# Shaping a minibinder against a Bacteroidota bacteriocin-protection protein

Target, a bacteriocin-protection protein or one domain of it: MEEGGMQTAGLQAIARAKAEGLWDFMEDVDNLVIPEDLAQALAGNQEARLFFEGINASSKRFVLRWIKLAKTAETRQSRIEKIVALSAEGKKLPGS

Starting binder, 90 residues: MSKKEIVKEMLDDYKRYLKAIDKILDDFDDSDDSDDLKKARSKSFNSFKKDSLKALDSEDDDDKLIKKLFEFAGKYTDKLLKIIKKKLKK

The predicted pose of the binder on its target:
């Protein structure tokens, strides 16, 4: 038993259970890891890929979190398609 | 797509993002900080909306507008998640 007694160990066990799901869920986002399905979608659209590569880390984290928060595969694919379309709009649509 | 349509879609997507975050925030609902987290969520959206509408009015270039929208979304979602991460450390 570590310093801090059983109450600290009990709190660590509860925090670990919540954090394992949340931290595993968010670790690759914090490291800007591009999931394979997003990478394939971006590879199929060079303008969207160039736009995505050019946005800052914060912007990339938003995209990755939003995709990762999808509860179903259908919703996840819809979000990937939306991000690709918006990214391509940003590259294809010069100022008017 | 028009600039107004682009901004409307980003606002709708941000709302969907916040709804997904609500399920994470429900894990903290038994804390004294639940009202603070709810206020932070409202501030997050209102800040994003305010900046996005301002950029809609000021940016003639669609790619600059879309880039700013992603930057605002990243800024305000990062702030919100920092608050959540601090609560998990306790």
């Amino acid at each position: 038993m570590e310093e801090g007694g059983m109450q600290t160990a009990g709190l660590q066990a509860i925090a670990r259970a919540k954090a394992e799901g949340l931290w595993d869920f968010m670790e690759d986002v914090d490291n800007l890891v591009i999931p394979e399905d997003l990478a394939q979608a971006l590879a199929g659209n060079q303008e969207a890929r160039l736009f995505f590569e050019g946005i800052n880390a914060s912007s990339k984290r938003f995209v990755l979190r939003w995709i990762k928060l999808a509860k179903t595969a259908e919703t996840r694919q819809s979000r990937i398609e939306k991000i690709v379309a918006l990214s391509a709009e940003g590259k294809k649509l010069p100022g008017s | 797509m028009s600039k107004k349509e682009i901004v409307k879609e980003m606002l709708d997507d941000y709302k969907r993002y916040l709804k997904a975050i609500d399920k994470i925030l429900d894990d903290f609902d038994d804390s004294d900080d639940s009202d603070d987290l709810k206020k932070a969520r409202s501030k997050s959206f209102n800040s994003f909306k305010k900046d996005s509408l301002k950029a809609l009015d000021s940016e003639d270039d669609d790619d600059k507008l879309i880039k700013k929208l992603f930057e605002f979304a990243g800024k305000y979602t990062d702030k919100l998640l920092k608050i959540i991460k601090k609560k998990l450390k306790k």

The target site is mostly helical. It offers hydrophobic side chains (L22, W23, F51, F62, W66, L69, L86) among charged ones (K18, D30, R61, R65, K82, E89), and the binder meets it with helices 1 and 3. All structures and binding changes here are computed, and none is confirmed by measurement.

Substitutions are in the binder, and the residues they contact are the target's. Each design is compared with the working design, the best so far, and its substitutions carry forward only where stated.

## Both helices and the face around target F62

Q: Binder D63 touches G90, and L81 rests on R65. What do D63Q and L81M mean for predicted binding?

A: It is predicted to strengthen, and both join the working design. Q63 still touches G90, while M81 adds F25 and M26. Flexible methionine may reach more hydrophobic surface, though either substitution could be responsible.

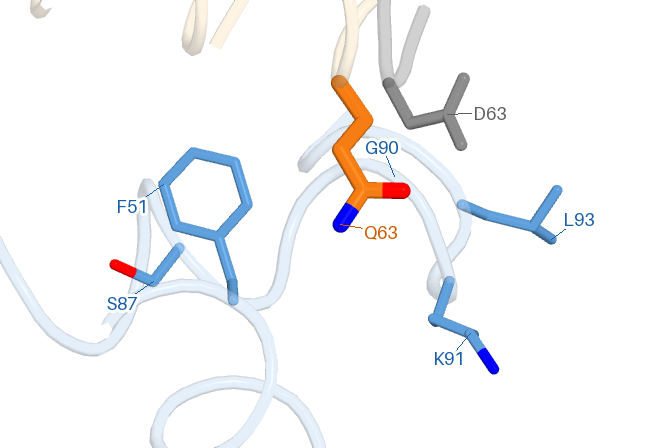
D63Q near target F51 and G90, with the old side chain gray, the new one orange and target residues blue. These views use one predicted model apiece and draw its polar contacts as dashes; the text counts only contacts that most of the models share.

Q: Binder E9 forms a salt bridge with K82, and I66 lies against L86 and E89. Are E9A and I66R expected to increase affinity?

A: No; a large decrease is expected, and the binder cannot be placed reliably. Removing a charge pair and putting arginine beside a leucine may both hurt.

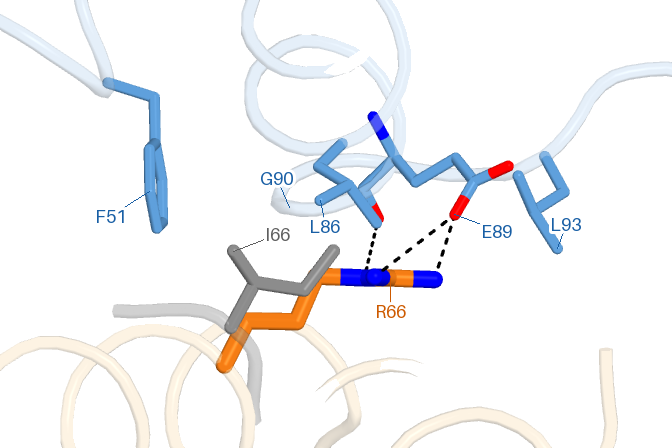
I66R near target F51, L86 and E89.

Q: Binder M10 touches F62, Y17 touches R65 and L69, and K85 meets M26 and pairs with D30. What do M10I, Y17K and K85R do to predicted affinity?

A: They lower it sharply in the model, leaving the bound arrangement uncertain. One suspect is K17, which replaces an aromatic ring with positive charge beside target R65.

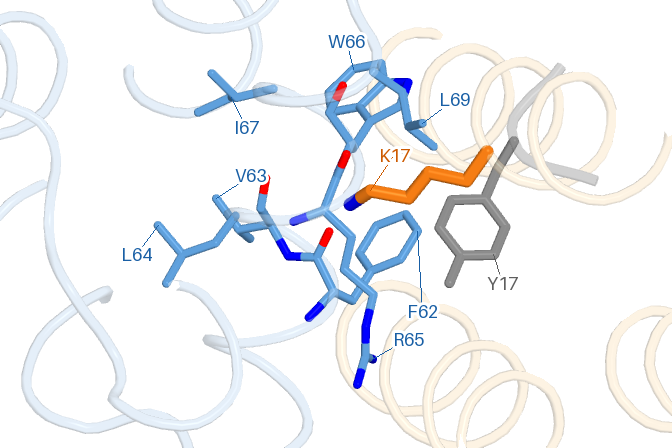
Y17K, overlaid on the earlier pose, near target F62, R65, W66 and L69.

Q: Binder D13 touches W66 and pairs with K82, A20 touches L69, and K75 grazes S58. How do D13Y, A20M and K75L affect modelled binding?

A: Modelled binding weakens. Y13 keeps W66, M20 adds L22, and L75 still grazes S58. The binder shifts, losing salt bridges to target K82 and K18, which may outweigh the added packing.

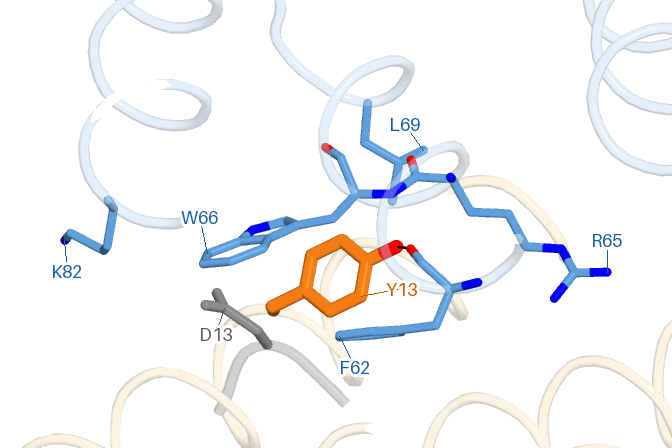
D13Y near target W66 and K82.

Q: Binder M81 lies against F25, M26 and R65. Is M81K expected to increase affinity?

A: No; a decrease is expected. K81 touches W23 and pairs with D30, but binder K85 loses its own bridge to D30. The new charge also sits near target R65, so it probably adds repulsion while merely relocating a salt bridge.

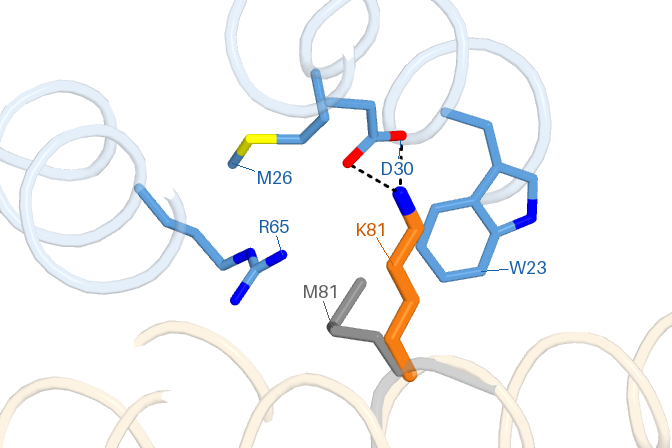
M81K near target W23, M26, D30 and R65, with the old binder overlaid on the new pose.

Q: Binder M1 brushes L86 and E89, and Q63 touches G90. What do M1H and Q63M do to computed affinity?

A: Computed affinity falls. H1 has no lasting contact, M63 reaches F51, L86 and E89, and binder L88 leaves L22. These contacts give no clear explanation.

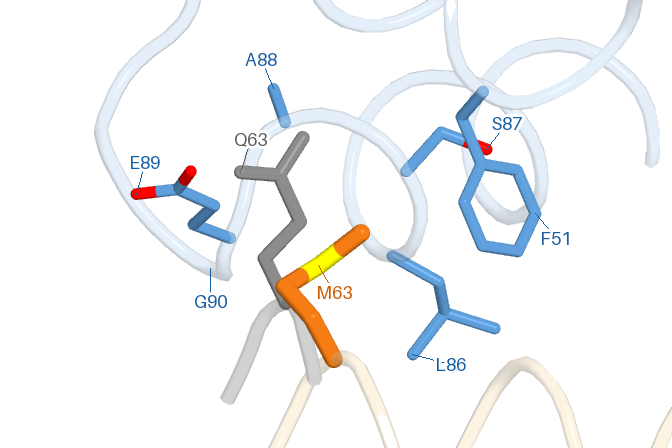
Q63M near target F51, L86, E89 and G90.

## Helix 3 along target S59 and R65

Q: Binder T77 hydrogen-bonds to R65, and L88 touches L22. What consequence do T77F and L88M have for predicted binding?

A: It is predicted to weaken. The binder repositions, with F77 against R65 and M88 against A13, I14 and W23, while binder F70 leaves L86. Losing the hydroxyl that bonds to arginine may contribute.

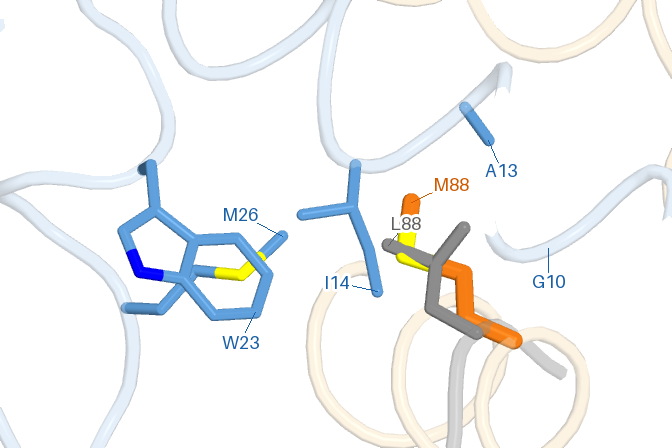
L88M near target A13, I14 and W23, with the old binder overlaid on the new pose.

Q: Binder M1 brushes L86 and E89, F70 sits against F51 and L86, and E71 has a backbone hydrogen bond with S59. Are M1P, F70D and E71L expected to raise affinity?

A: No; a steep drop is expected, with no dependable bound structure. F70D is a plausible cause, since a carboxylate is costly to bury among hydrophobic residues, but it is not tested alone.

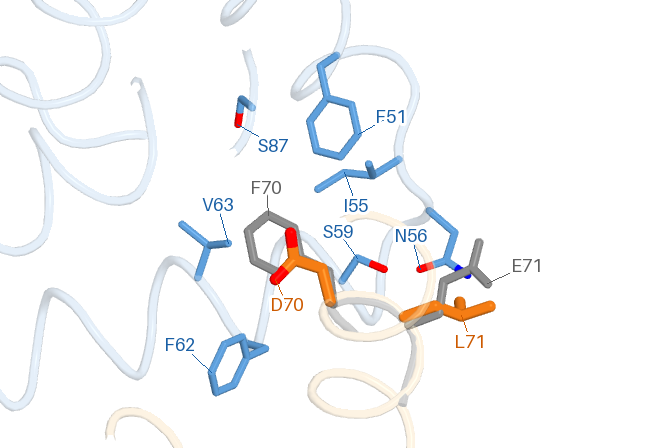
F70D and E71L, overlaid on the earlier pose, near target F51, S59 and F62.

Q: Binder M1 brushes L86 and E89, E9 pairs with K82, and T77 hydrogen-bonds to R65. What do M1N, E9I and T77L do to predicted affinity?

A: They are predicted to lower it. The binder moves: N1 has no stable partner, I9 only skims K82 and L86, and L77 touches F62 and R65. Packing apparently fails to replace the lost polar bonds.

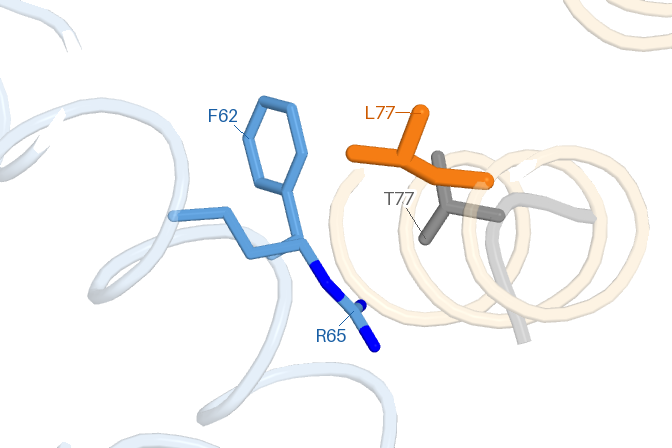
T77L beside target F62 and R65.

Q: Binder T77 bonds to R65. How does T77S affect modelled binding?

A: Modelled binding strengthens, and S77 enters the working design. The hydrogen bond survives, and binder Y14 and Y17 gain contact with F62, although the D27 bridge to K18 and the D78 bond to S58 go. Dropping a methyl group while keeping the hydroxyl may let the helices settle better.

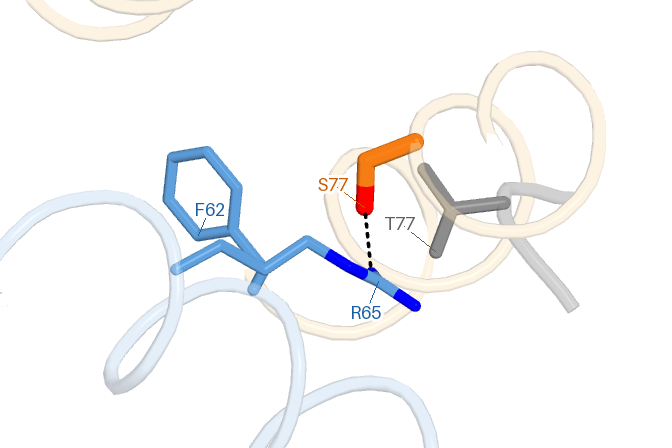
T77S beside target F62 and R65.

Q: Binder K75 grazes S58. Is K75L expected to increase affinity?

A: No; little change is expected, and K75 stays. Leucine also just grazes S58, suggesting a peripheral position. The earlier loss with D13Y, A20M and K75L therefore more likely comes from the other substitutions.

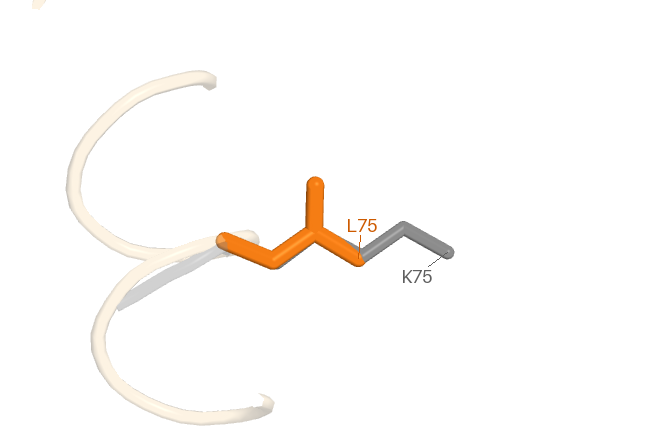
K75L, with no target residue near enough to draw.

## The surface from target K18 to E89

Q: Binder E9 pairs with K82, Y17 touches F62, R65, W66 and L69, and K90 has no regular partner. What do E9Y, Y17W and K90I do to computed affinity?

A: Computed affinity drops. Y9 lies against K82 and L86, W17 loses R65, and I90 reaches I14 and W23. Target K82 loses its bridges to both binder E9 and D13, a likely cost.

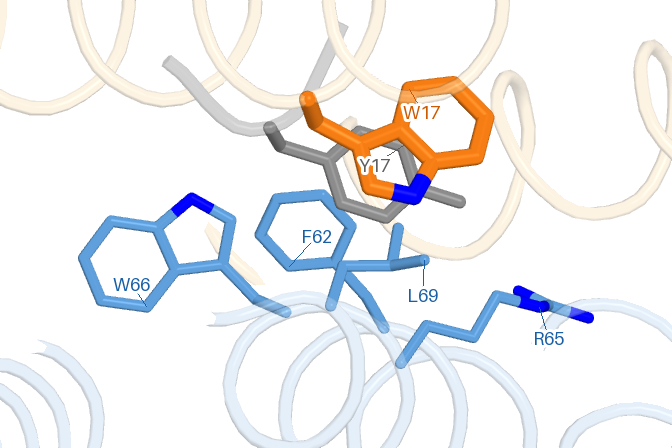
Y17W among target F62, R65, W66 and L69.

Q: Binder I66 now touches F51, E89 and G90. What consequence does I66Y have for predicted binding?

A: It is predicted to become much weaker. Y66 touches L86 instead, the binder is displaced, and its D13 loses K82. The ring is probably too bulky here, which also fits the result for the design carrying I66R.

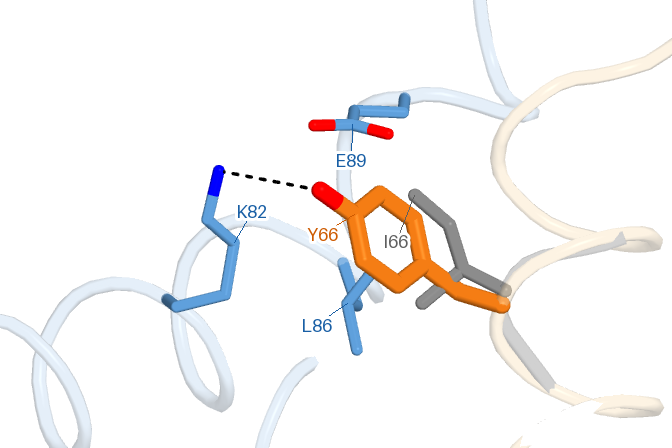
I66Y near target K82, L86 and E89, with the old binder overlaid on the new pose.

Q: Binder D27 currently has no persistent contact. Is D27E expected to increase affinity?

A: No; a decrease is expected. The longer E27 forms a salt bridge with K18, and binder M1 and I6 reach E89. These gains do not explain the result.

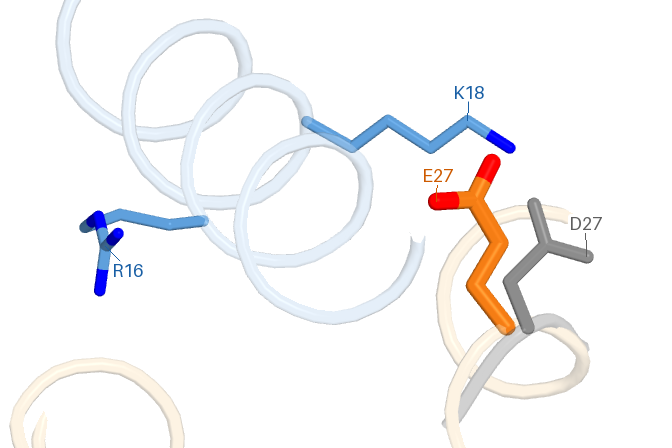
D27E near target R16 and K18.

Q: Binder R16 sits near the like-charged K82, and G74 lightly meets S58, S59 and F62. What do R16I and G74R do to predicted affinity?

A: Predicted affinity falls steeply, and no trustworthy placement emerges. Arginine may not fit where glycine lets the helix approach the target, though its effect is not separated from that of R16I.

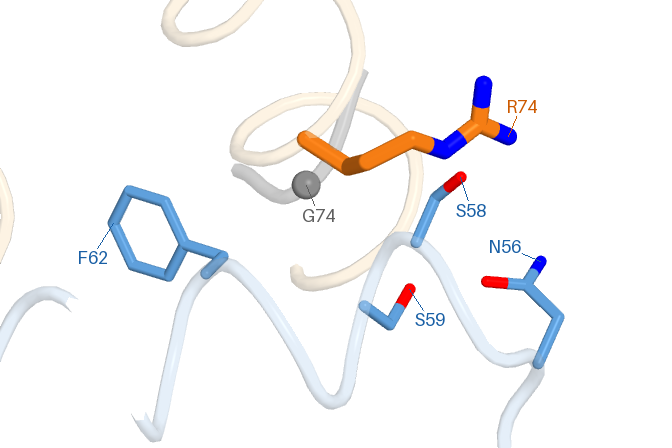
G74R near target S58, S59 and F62.

Q: Binder Y17 touches F62, R65, W66 and L69, S77 bonds to R65, and M81 touches M26 and R65. How do Y17I, S77Y and M81L affect modelled binding?

A: Modelled binding weakens. I17 keeps only F62 and L69, Y77 meets F62 and R65 without the hydrogen bond, and L81 retains methionine's partners. Binder K85 also loses D30. Reduced packing at 17 and the missing polar bonds may all contribute.

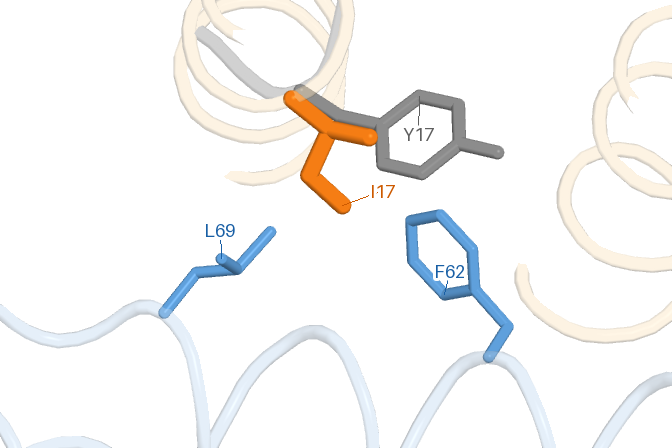
Y17I near target F62 and L69, with the old binder overlaid on the new pose.

Q: Binder R16 lies near K82, A73 touches F62, and K89 touches W23. Are R16D, A73M and K89S expected to increase affinity?

A: Yes, an increase is expected, and all three join the working design. D16 skims W66 and R79, M73 rests on F62, and S89 only brushes W23. Relief of repulsion with target K82 and fuller packing on F62 are plausible reasons, but neither is isolated.

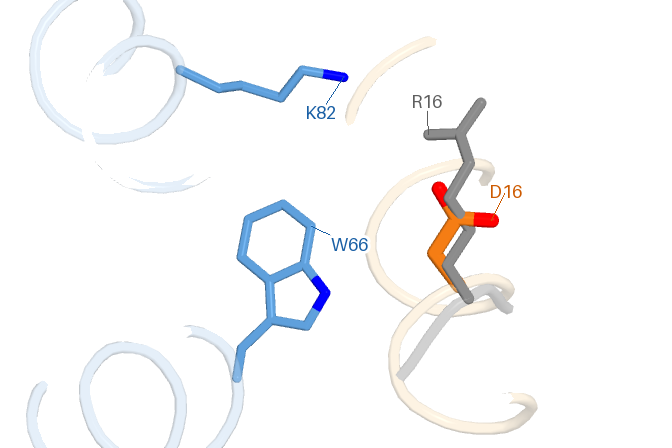
R16D near target W66 and K82.

Q: Binder F28 touches K18 and A19, while F72 has no consistent partner. What do F28K and F72L do to computed affinity?

A: Nothing meaningful; computed affinity holds steady, and neither is kept. K28 still touches K18, and L72 stays off the target. Both positions seem tolerant of these changes.

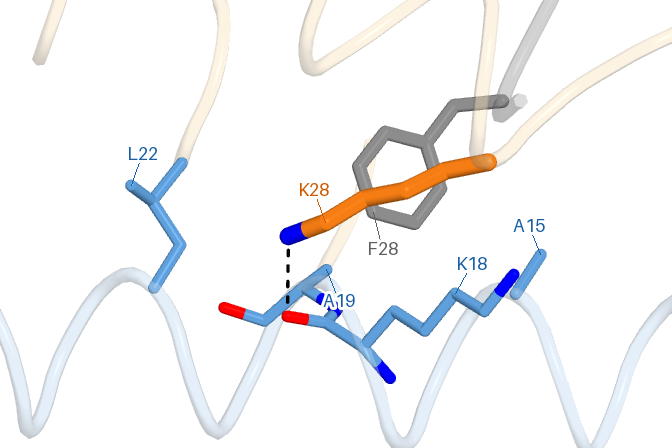
F28K near target K18 and A19.

Q: Binder D13 touches W66 and pairs with K82, Q63 touches F51, and M81 touches R65. What do D13F, Q63M and M81F mean for predicted binding?

A: It is predicted to weaken. F13 meets W66, K82 and L86, M63 meets G90 and K91, and F81 meets M26 and R65. As with D13Y, a ring replaces a salt bridge, which may be a poor trade. Binder Y17 also loses a hydrogen bond to R65.

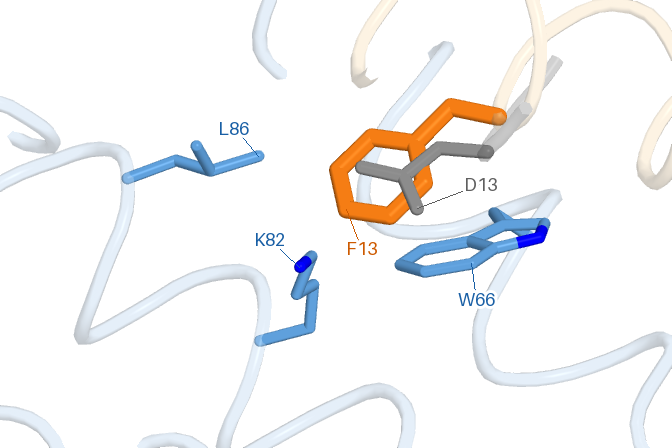
D13F near target W66, K82 and L86.

## The whole interface

The best design carries R16D, D63Q, A73M, T77S, L81M and K89S. It is predicted to bind far better than the starting binder, with a confidently modelled interface.

Its sequence: MSKKEIVKEMLDDYKDYLKAIDKILDDFDDSDDSDDLKKARSKSFNSFKKDSLKALDSEDDDQKLIKKLFEFMGKYSDKLMKIIKKKLSK

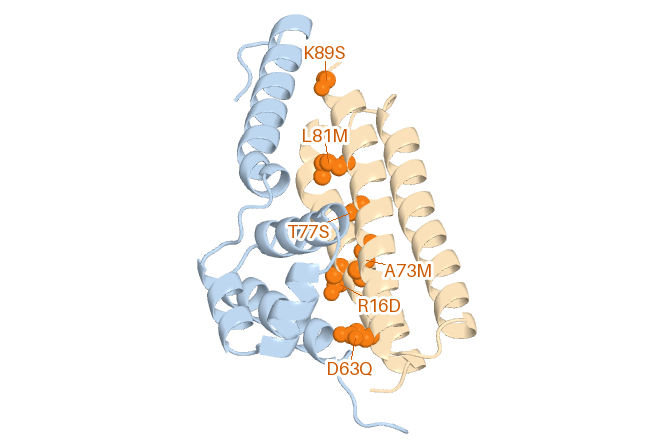
The final complex, with the target pale blue, the binder pale orange and side chains that differ from the start as orange spheres.

The predictions favor a hydrophobic center of well-fitted side chains: binder I66 and F70 against target F51, M73 on F62, Y17 across F62, R65, W66 and L69, and uncharged M81 along R65. At binder position 77 they favor a small hydroxyl side chain that bonds to R65, with serine the best tried. Around this center they favor complementary charges: binder E9 and D13 at target K82, D78 at R61 and R65, and K85 at D30.

They disfavor bulky residues at binder positions 66, 74 and 77, charge at 70, lysine at 17 or 81, and exchanging the acids at 9 and 13 for extra packing. Single substitutions support the preferences at 66, 77 and 81, while the rest are inferred from combined changes or retained contacts. As D27E shows, a new contact alone does not ensure stronger predicted binding.